# Editing a minibinder against a thermonuclease family protein

The target is a thermonuclease family protein from Methylobacteriaceae. Its site spans helices and loops, with hydrophobic residues such as Leu61, Tyr64 and Leu90 bordered by acidic Asp83, Asp85 and Glu117.

Target sequence: GETVPATAVPPPAPPAPIPSNAGPEVRGVPEVVDTGTLTIRGRTVRLLGVVGEGGALARQLARYLRRREVVCSGDTEMRCRLDGDDLAALIVTAGGARATEDAPPDLVEAEDQARAERAGLWQRER

Starting binder, 79 residues: MARERAERALRELAERIAQGIPITDAQINRIIFILRALKREDSSAYSEFMRRIEEPMREGEEEWASLYRRAKIWEFFNQ

Computed backbone of the complex, before any changes:
Amino acid sequence: GETVPATAVPPPAPPAPIPSNAGPEVRGVPEVVDTGTLTIRGRTVRLLGVVGEGGALARQLARYLRRREVVCSGDTEMRCRLDGDDLAALIVTAGGARATEDAPPDLVEAEDQARAERAGLWQRER
Amino acid sequence: MARERAERALRELAERIAQGIPITDAQINRIIFILRALKREDSSAYSEFMRRIEEPMREGEEEWASLYRRAKIWEFFNQ
């Protein structure tokens, strides 16, 4: 019988490259568009589960992130880390942004805590 | 009273770190709440405590670095 070389075998059984949804990392010092949207090396990065705020909160986040590198991964919406911390959680817990209606539970809890403490954007809202 | 609470909280954190006990987000958030109260009552003491946190942070101790990052982002959003 004829042997088919291993390099000529059929395409991989999995249809999607599974890690493609995790995407390659985007790393750099961000520019802040709003508290849920960054630009890193010219690429727009939207934070997963975050409803961004503009204005003063965006400027305050920009000052906080000045010269600080973040590492983001994902596709449509990304998870970003500032060193060992999840950036979205940092922002929402401190009252810099809202969680989306379908946000992961940890961001919903972070928002609840920020509201209870009247942090950031919650200082004026009840 | 806020100074004493902050001193105790940071001492307890240092003890858990030295024992290798994992630190939770809830524990960090409680310390942040105490530091917020201290900043309102005695901003000079708050500054002193932040400098004390910077020392182990600069030596690469991640738990202290995380505490510092969380305290500072809160500070920026609550000016």

All structures and binding outcomes here are computer predictions, not measurements. Each candidate edits the best binder so far, called the template, and is compared with it.

## Candidate 1

Q: The binder's Phe33 grazes target Glu117, Phe77 sits in a largely hydrophobic pocket around target Leu61, and Gln79 hydrogen-bonds to target Arg63. Are F33Y, F77W and Q79V predicted to be harmful or helpful?

A: Neither, apparently, so the template stays. The pose shifts: Tyr33 has no stable contact, Trp77 hydrogen-bonds to target Ala94's backbone but leaves Leu61, and Val79 rests on target Arg63 and Tyr64. Gains and losses may cancel.

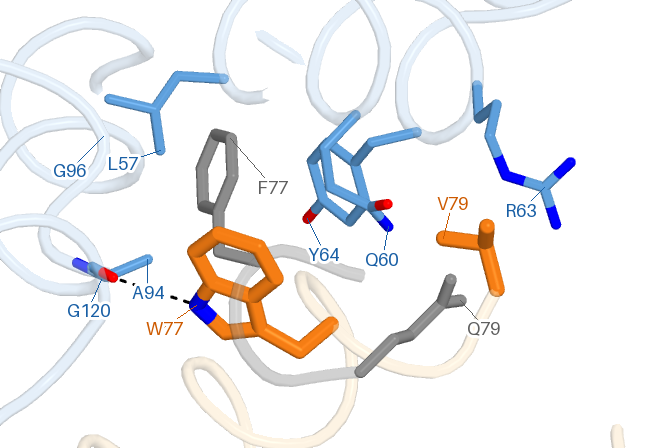
F77W and Q79V near target Leu57, Arg63 and Ala94, with old side chains gray, new ones orange and target residues blue. These views use one predicted model apiece and draw its polar contacts as dashes; the description keeps to bonds found in a majority of the models.

## Candidate 2

Q: The binder's Asn29 hydrogen-bonds to target Gln113, and Arg69 forms salt bridges with target Asp83 and Asp85. Do N29W and R69K make a weaker predicted binder?

A: Yes, weaker. Trp29 lies against target Thr93 and Gln113, while Lys69 keeps only the Asp85 bridge, and binder Arg70 loses its own. Lysine may span the two acids less well than arginine's broad charged tip.

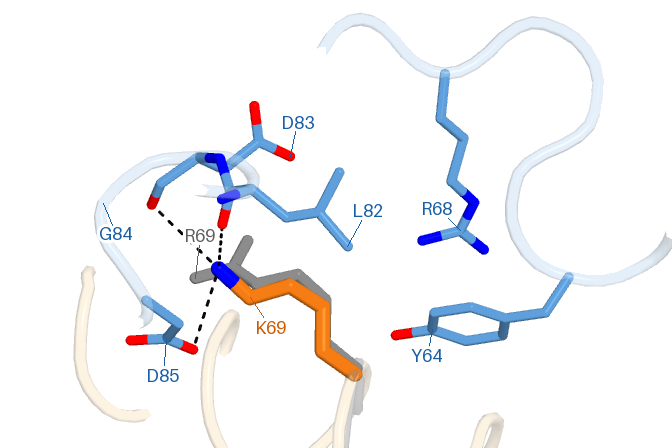
R69K beside target Tyr64, Asp83 and Asp85.

## Candidate 3

Q: The binder's Phe33 brushes target Glu117, which Arg36 holds by a salt bridge and a backbone hydrogen bond. What do F33V and R36H do to predicted affinity?

A: They reduce it. Val33 touches Glu117, but His36 makes no lasting contact, probably because histidine is shorter and mostly uncharged.

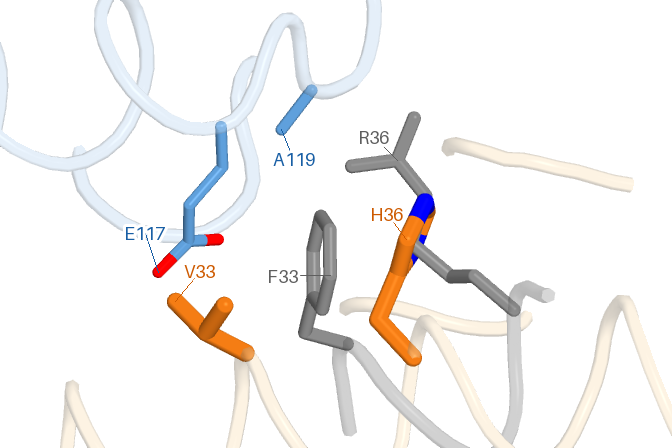
R36H and F33V near target Glu117 and Ala119.

## Candidate 4

Q: The binder's Arg70 meets target Asp85 and Leu90, Trp74 skims target Ala94 and Ala119, and Phe76 leans on target Arg63 and Tyr64. Are R70Y, W74F and F76Y expected to be affinity-enhancing, affinity-reducing or affinity-neutral?

A: Strongly affinity-enhancing in the model, and this becomes the template. Tyr70 trades a salt bridge for packing across target Ala89, Leu90 and Thr93. Phe74 settles onto both alanines, and Tyr76 keeps the same neighbours. Better-fitting rings plausibly bury more nonpolar surface, though no edit is tested alone.

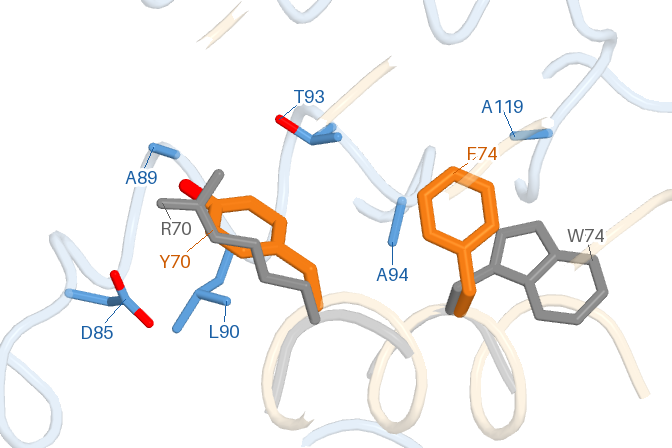
R70Y and W74F against target Leu90, Thr93, Ala94 and Ala119.

## Candidate 5

Q: The binder's Phe33 now contacts target Gln113 and Glu117, Arg69 bridges the target's aspartates, and Ile73 nestles among target Tyr64, Leu90 and Ile91. How would F33I, R69F and I73Y change modelled engagement?

A: They weaken it sharply, leaving no reliable pose. Losing the salt bridges and crowding position 73 are possible causes.

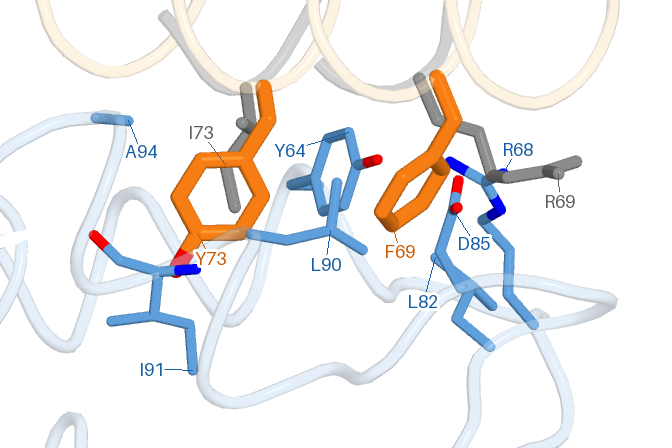
R69F and I73Y overlaid on the template's pose, near target Tyr64, Asp85 and Leu90.

## Candidate 6

Q: The binder's Phe33 covers target Gln113 and Glu117, and Phe74 covers target Ala94 and Ala119. Does the model find F33S and F74K harmful or helpful?

A: Very harmful, apparently, and it cannot place the binder with confidence. Two rings are gone, and lysine's charge probably suits the alanine patch poorly.

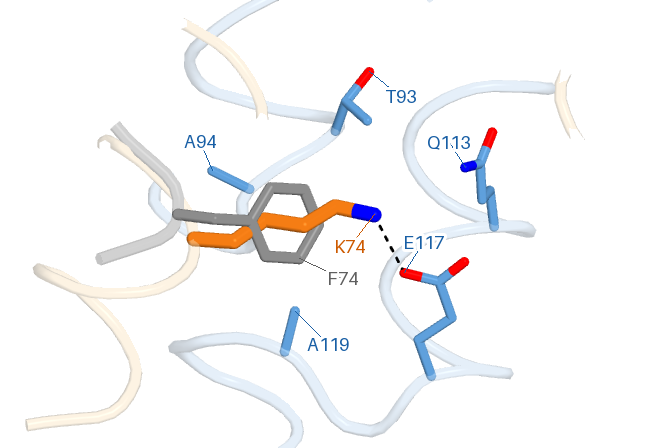
F74K near target Thr93, Ala94 and Ala119.

## Candidate 7

Q: The binder's Ile73 touches target Leu90 and Ile91, Phe74 the alanine patch, and Tyr76 target Arg63 and Tyr64. Do I73W, F74M and Y76Q weaken predicted binding?

A: Yes, greatly. Trp73 reaches further, to target Leu61 and Ala94, but Met74 leaves target Ala119 and Gln76 only grazes Tyr64. Binder Arg69 loses its bridge to target Asp83, suggesting that the bulky ring displaces the helix.

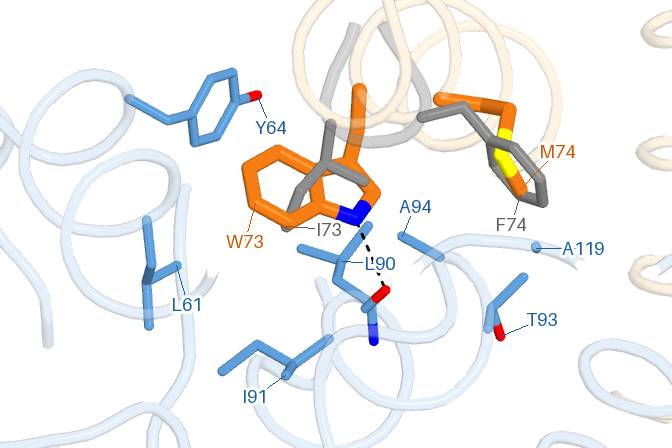
I73W and F74M among target Leu61, Leu90 and Ala94.

## Candidate 8

Q: The binder's Phe33 rests on target Gln113 and Glu117, and Ile73 on target Tyr64, Leu90 and Ile91. Please excuse the basic question, but what do F33N and I73F do to computed affinity?

A: They reduce it greatly. Asn33 retains only Glu117. Phe73 adds target Leu61 and Ala94, yet binder Arg69 again lets go of target Leu82 and Asp83. Extra contacts at 73 may come at a neighbour's expense.

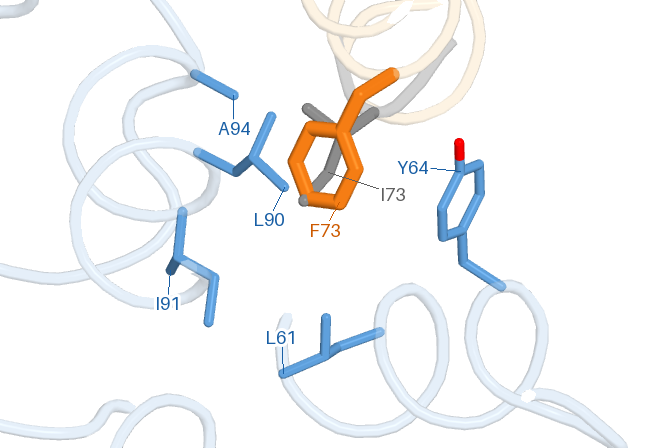
I73F among target Leu61, Tyr64, Leu90 and Ile91.

## Candidate 9

Q: The binder's Arg69 pairs with the target's aspartates, Lys72 skims target Tyr64, and Ile73 fills the space beside target Leu90. How does the model categorise R69Y, K72N and I73A?

A: As strongly affinity-reducing. Asn72 hydrogen-bonds to target Arg68, but Tyr69 cannot form salt bridges and Ala73 reaches only Tyr64. Charge pairing and hydrophobic filling both seem to suffer.

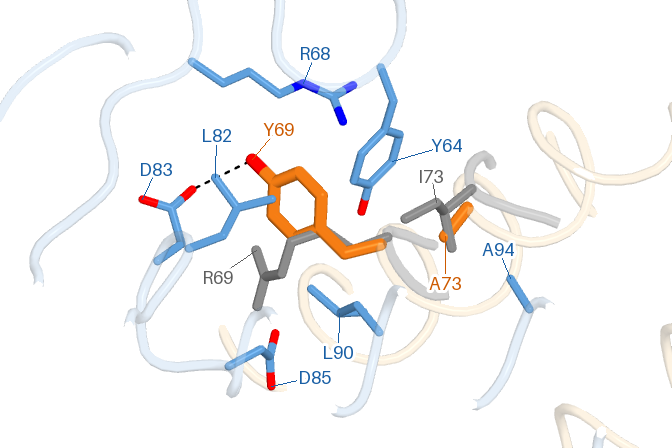
R69Y and I73A near target Tyr64, Asp83, Asp85 and Leu90.

## Candidate 10

Q: The binder's Ala26 has no stable contact, and Phe33 lies on target Gln113 and Glu117. How would A26K and F33Y change predicted engagement?

A: They strengthen it, and both enter the template. Lys26 makes no lasting contact, Tyr33 touches Glu117, and binder Tyr70 gains target Asp85. These contacts do not clearly explain the improvement.

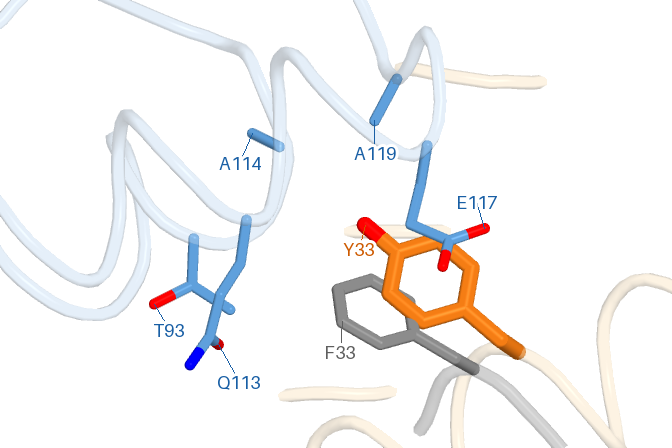
F33Y near target Thr93, Gln113 and Glu117.

## Candidate 11

Q: The binder's Arg36 hydrogen-bonds to the backbone of target Glu117 and Arg118, while Tyr70 and Ile73 flank target Leu90. Are R36A, Y70F and I73F predicted to harm or help?

A: To harm, apparently. Ala36 loses contact, and Phe70 swaps target Thr93 for Ala89. Phe73 again spreads to target Leu61 as binder Arg69 loses target Asp83. New polar contacts, including binder Lys26 with target Glu109, seem insufficient to compensate.

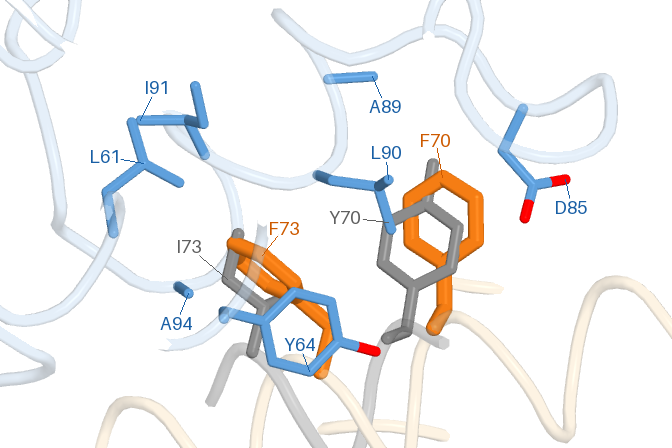
I73F and Y70F near target Leu61, Asp85 and Leu90.

## Candidate 12

Q: The binder's Asp25 has no stable partner, while Ile73 and Phe77 share the hydrophobic surface around target Ile91. Do D25L, I73V and F77L make a weaker binder in the model?

A: No, a stronger one is predicted, and it becomes the template. Leu25 reaches target Ala89 and Asp106. Val73 keeps target Tyr64 and Leu90, and Leu77 keeps target Leu57, Gln60, Leu61 and Ala94. Binder Tyr33 gains a hydrogen bond to target Thr93's backbone. Smaller side chains may seat the helix better, and removing Asp25 may ease repulsion from Asp106.

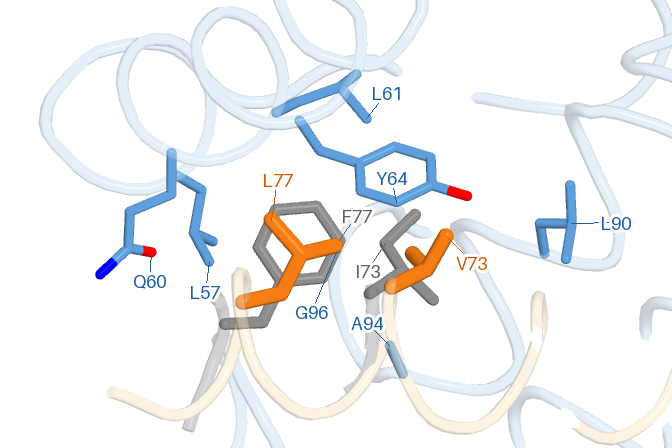
F77L and I73V against target Leu57, Leu61, Tyr64 and Leu90.

## Candidate 13

Q: The binder's Ile17 and Glu59 make no regular target contact, and Tyr70 spans target Asp85, Ala89, Leu90 and Thr93. What do I17V, E59Q and Y70H do to expected affinity?

A: They leave it about the same, so the template stands. Val17 and Gln59 stay out of the interface. His70 keeps Asp85 and Leu90, so a smaller polar ring may suffice.

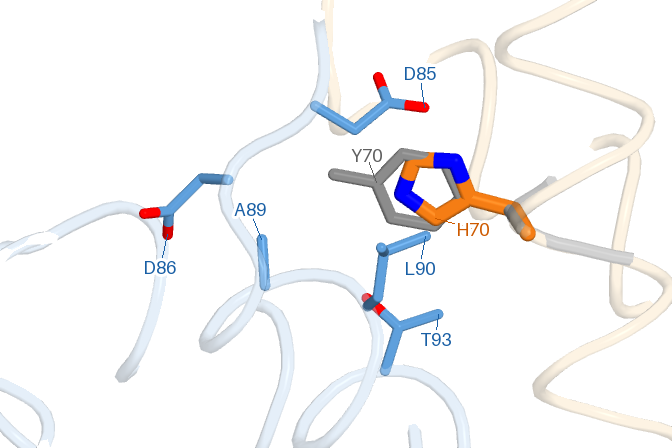
Y70H near target Asp85, Leu90 and Thr93.

## Candidate 14

Q: The binder's Arg30 lacks a stable contact, Tyr70 covers target Leu90 and its neighbours, and Gln79 brushes target Gln60. Which predicted category fits R30E, Y70F and Q79R?

A: Strongly affinity-reducing. None of the new residues holds a contact, and binder Leu77 loses target Leu57. Phe70 does touch the target in candidate 11, so the charge changes may contribute, but the cause is unclear.

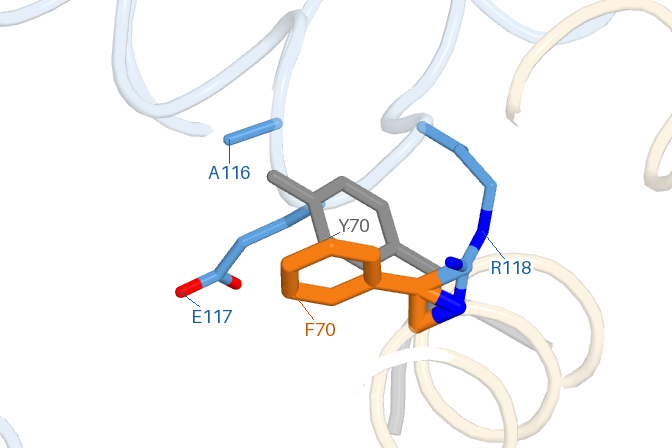
Y70F, with the template overlaid on the candidate's pose, and target Ala116, Glu117 and Arg118.

## Candidate 15

Q: The binder's Tyr33 hydrogen-bonds to target Thr93, Arg69 holds the target's aspartates, and Leu77 occupies the pocket by target Leu61. How would Y33L, R69F and L77V change computed engagement?

A: They weaken it severely, and no trustworthy pose emerges. Leucine and phenylalanine cannot supply those polar bonds, and valine may be too short for the pocket.

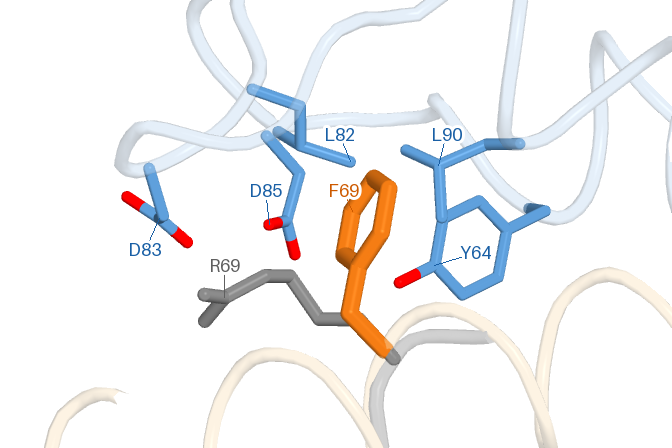
R69F overlaid on the template's pose, beside target Asp83 and Asp85.

## Candidate 16

Q: The binder's Lys26 grazes target Glu109, Arg69 pairs with target Asp83 and Asp85, and Val73 contacts target Tyr64 and Leu90. Are K26L, R69E and V73E modelled as harmful or helpful?

A: Very harmful, apparently, with no dependable pose. Glu69 would likely repel the aspartates, and Glu73 would bury a charge in hydrophobic surroundings.

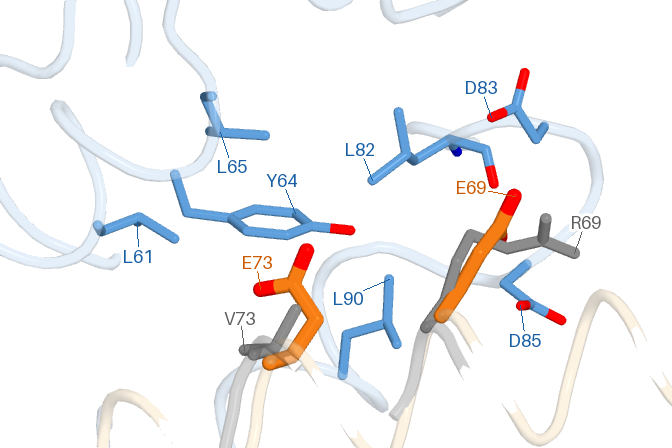
R69E and V73E overlaid on the template's pose, near target Asp83, Asp85 and Leu90.

## Candidate 17

Q: The binder's Arg36 hydrogen-bonds to target Glu117, Arg69 bridges the target's aspartates, and Asn78 hydrogen-bonds to target Ala94, Gly120 and Gln123. Do R36F, R69Y and N78V weaken predicted binding?

A: Yes, drastically, and the binder's placement becomes uncertain. Removing three polar anchors together is the likely reason.

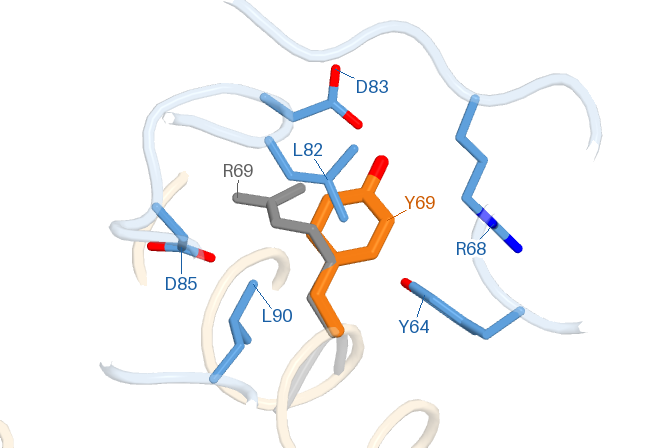
R69Y overlaid on the template's pose, near target Leu82, Asp83 and Asp85.

## What this target wants

The best design is candidate 12, carrying D25L, A26K, F33Y, R70Y, I73V, W74F, F76Y and F77L. Its modelled interface is confident, and its predicted binding far exceeds the starting binder's.

Final sequence: MARERAERALRELAERIAQGIPITLKQINRIIYILRALKREDSSAYSEFMRRIEEPMREGEEEWASLYRYAKVFEYLNQ

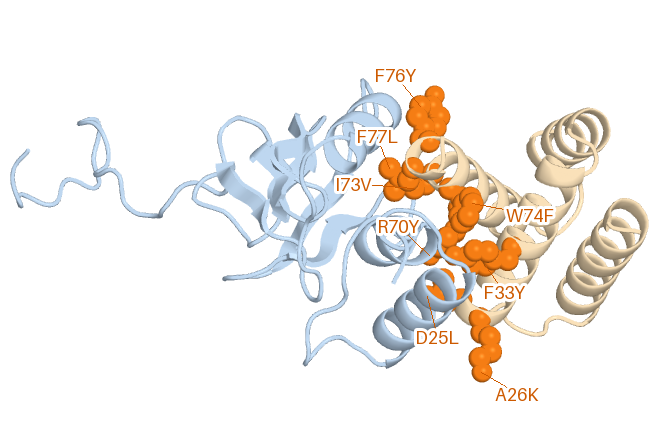
The final complex, with the target pale blue, the binder pale orange and side chains changed from the start as orange spheres.

Because edits come in groups, single-position preferences are inferences. On the binder's fourth helix, the predictions favor Arg69 against target Asp83 and Asp85, and modest aliphatic residues at 73 and 77 for the surface around target Leu61, Tyr64 and Leu90. They favor Tyr70 (or histidine) over target Leu90, Phe74 on the alanine patch and Tyr76 beside target Arg63, with Ser66 and Asn78 supplying hydrogen bonds.

On the second helix, they favor Leu25 near target Ala89, Asn29 and Tyr33 bonding to target Thr93, and Arg36 reaching target Glu117's backbone.

They disfavor replacing Arg36 or Arg69, putting an aromatic ring, alanine or an acid at 73, and putting lysine at 74.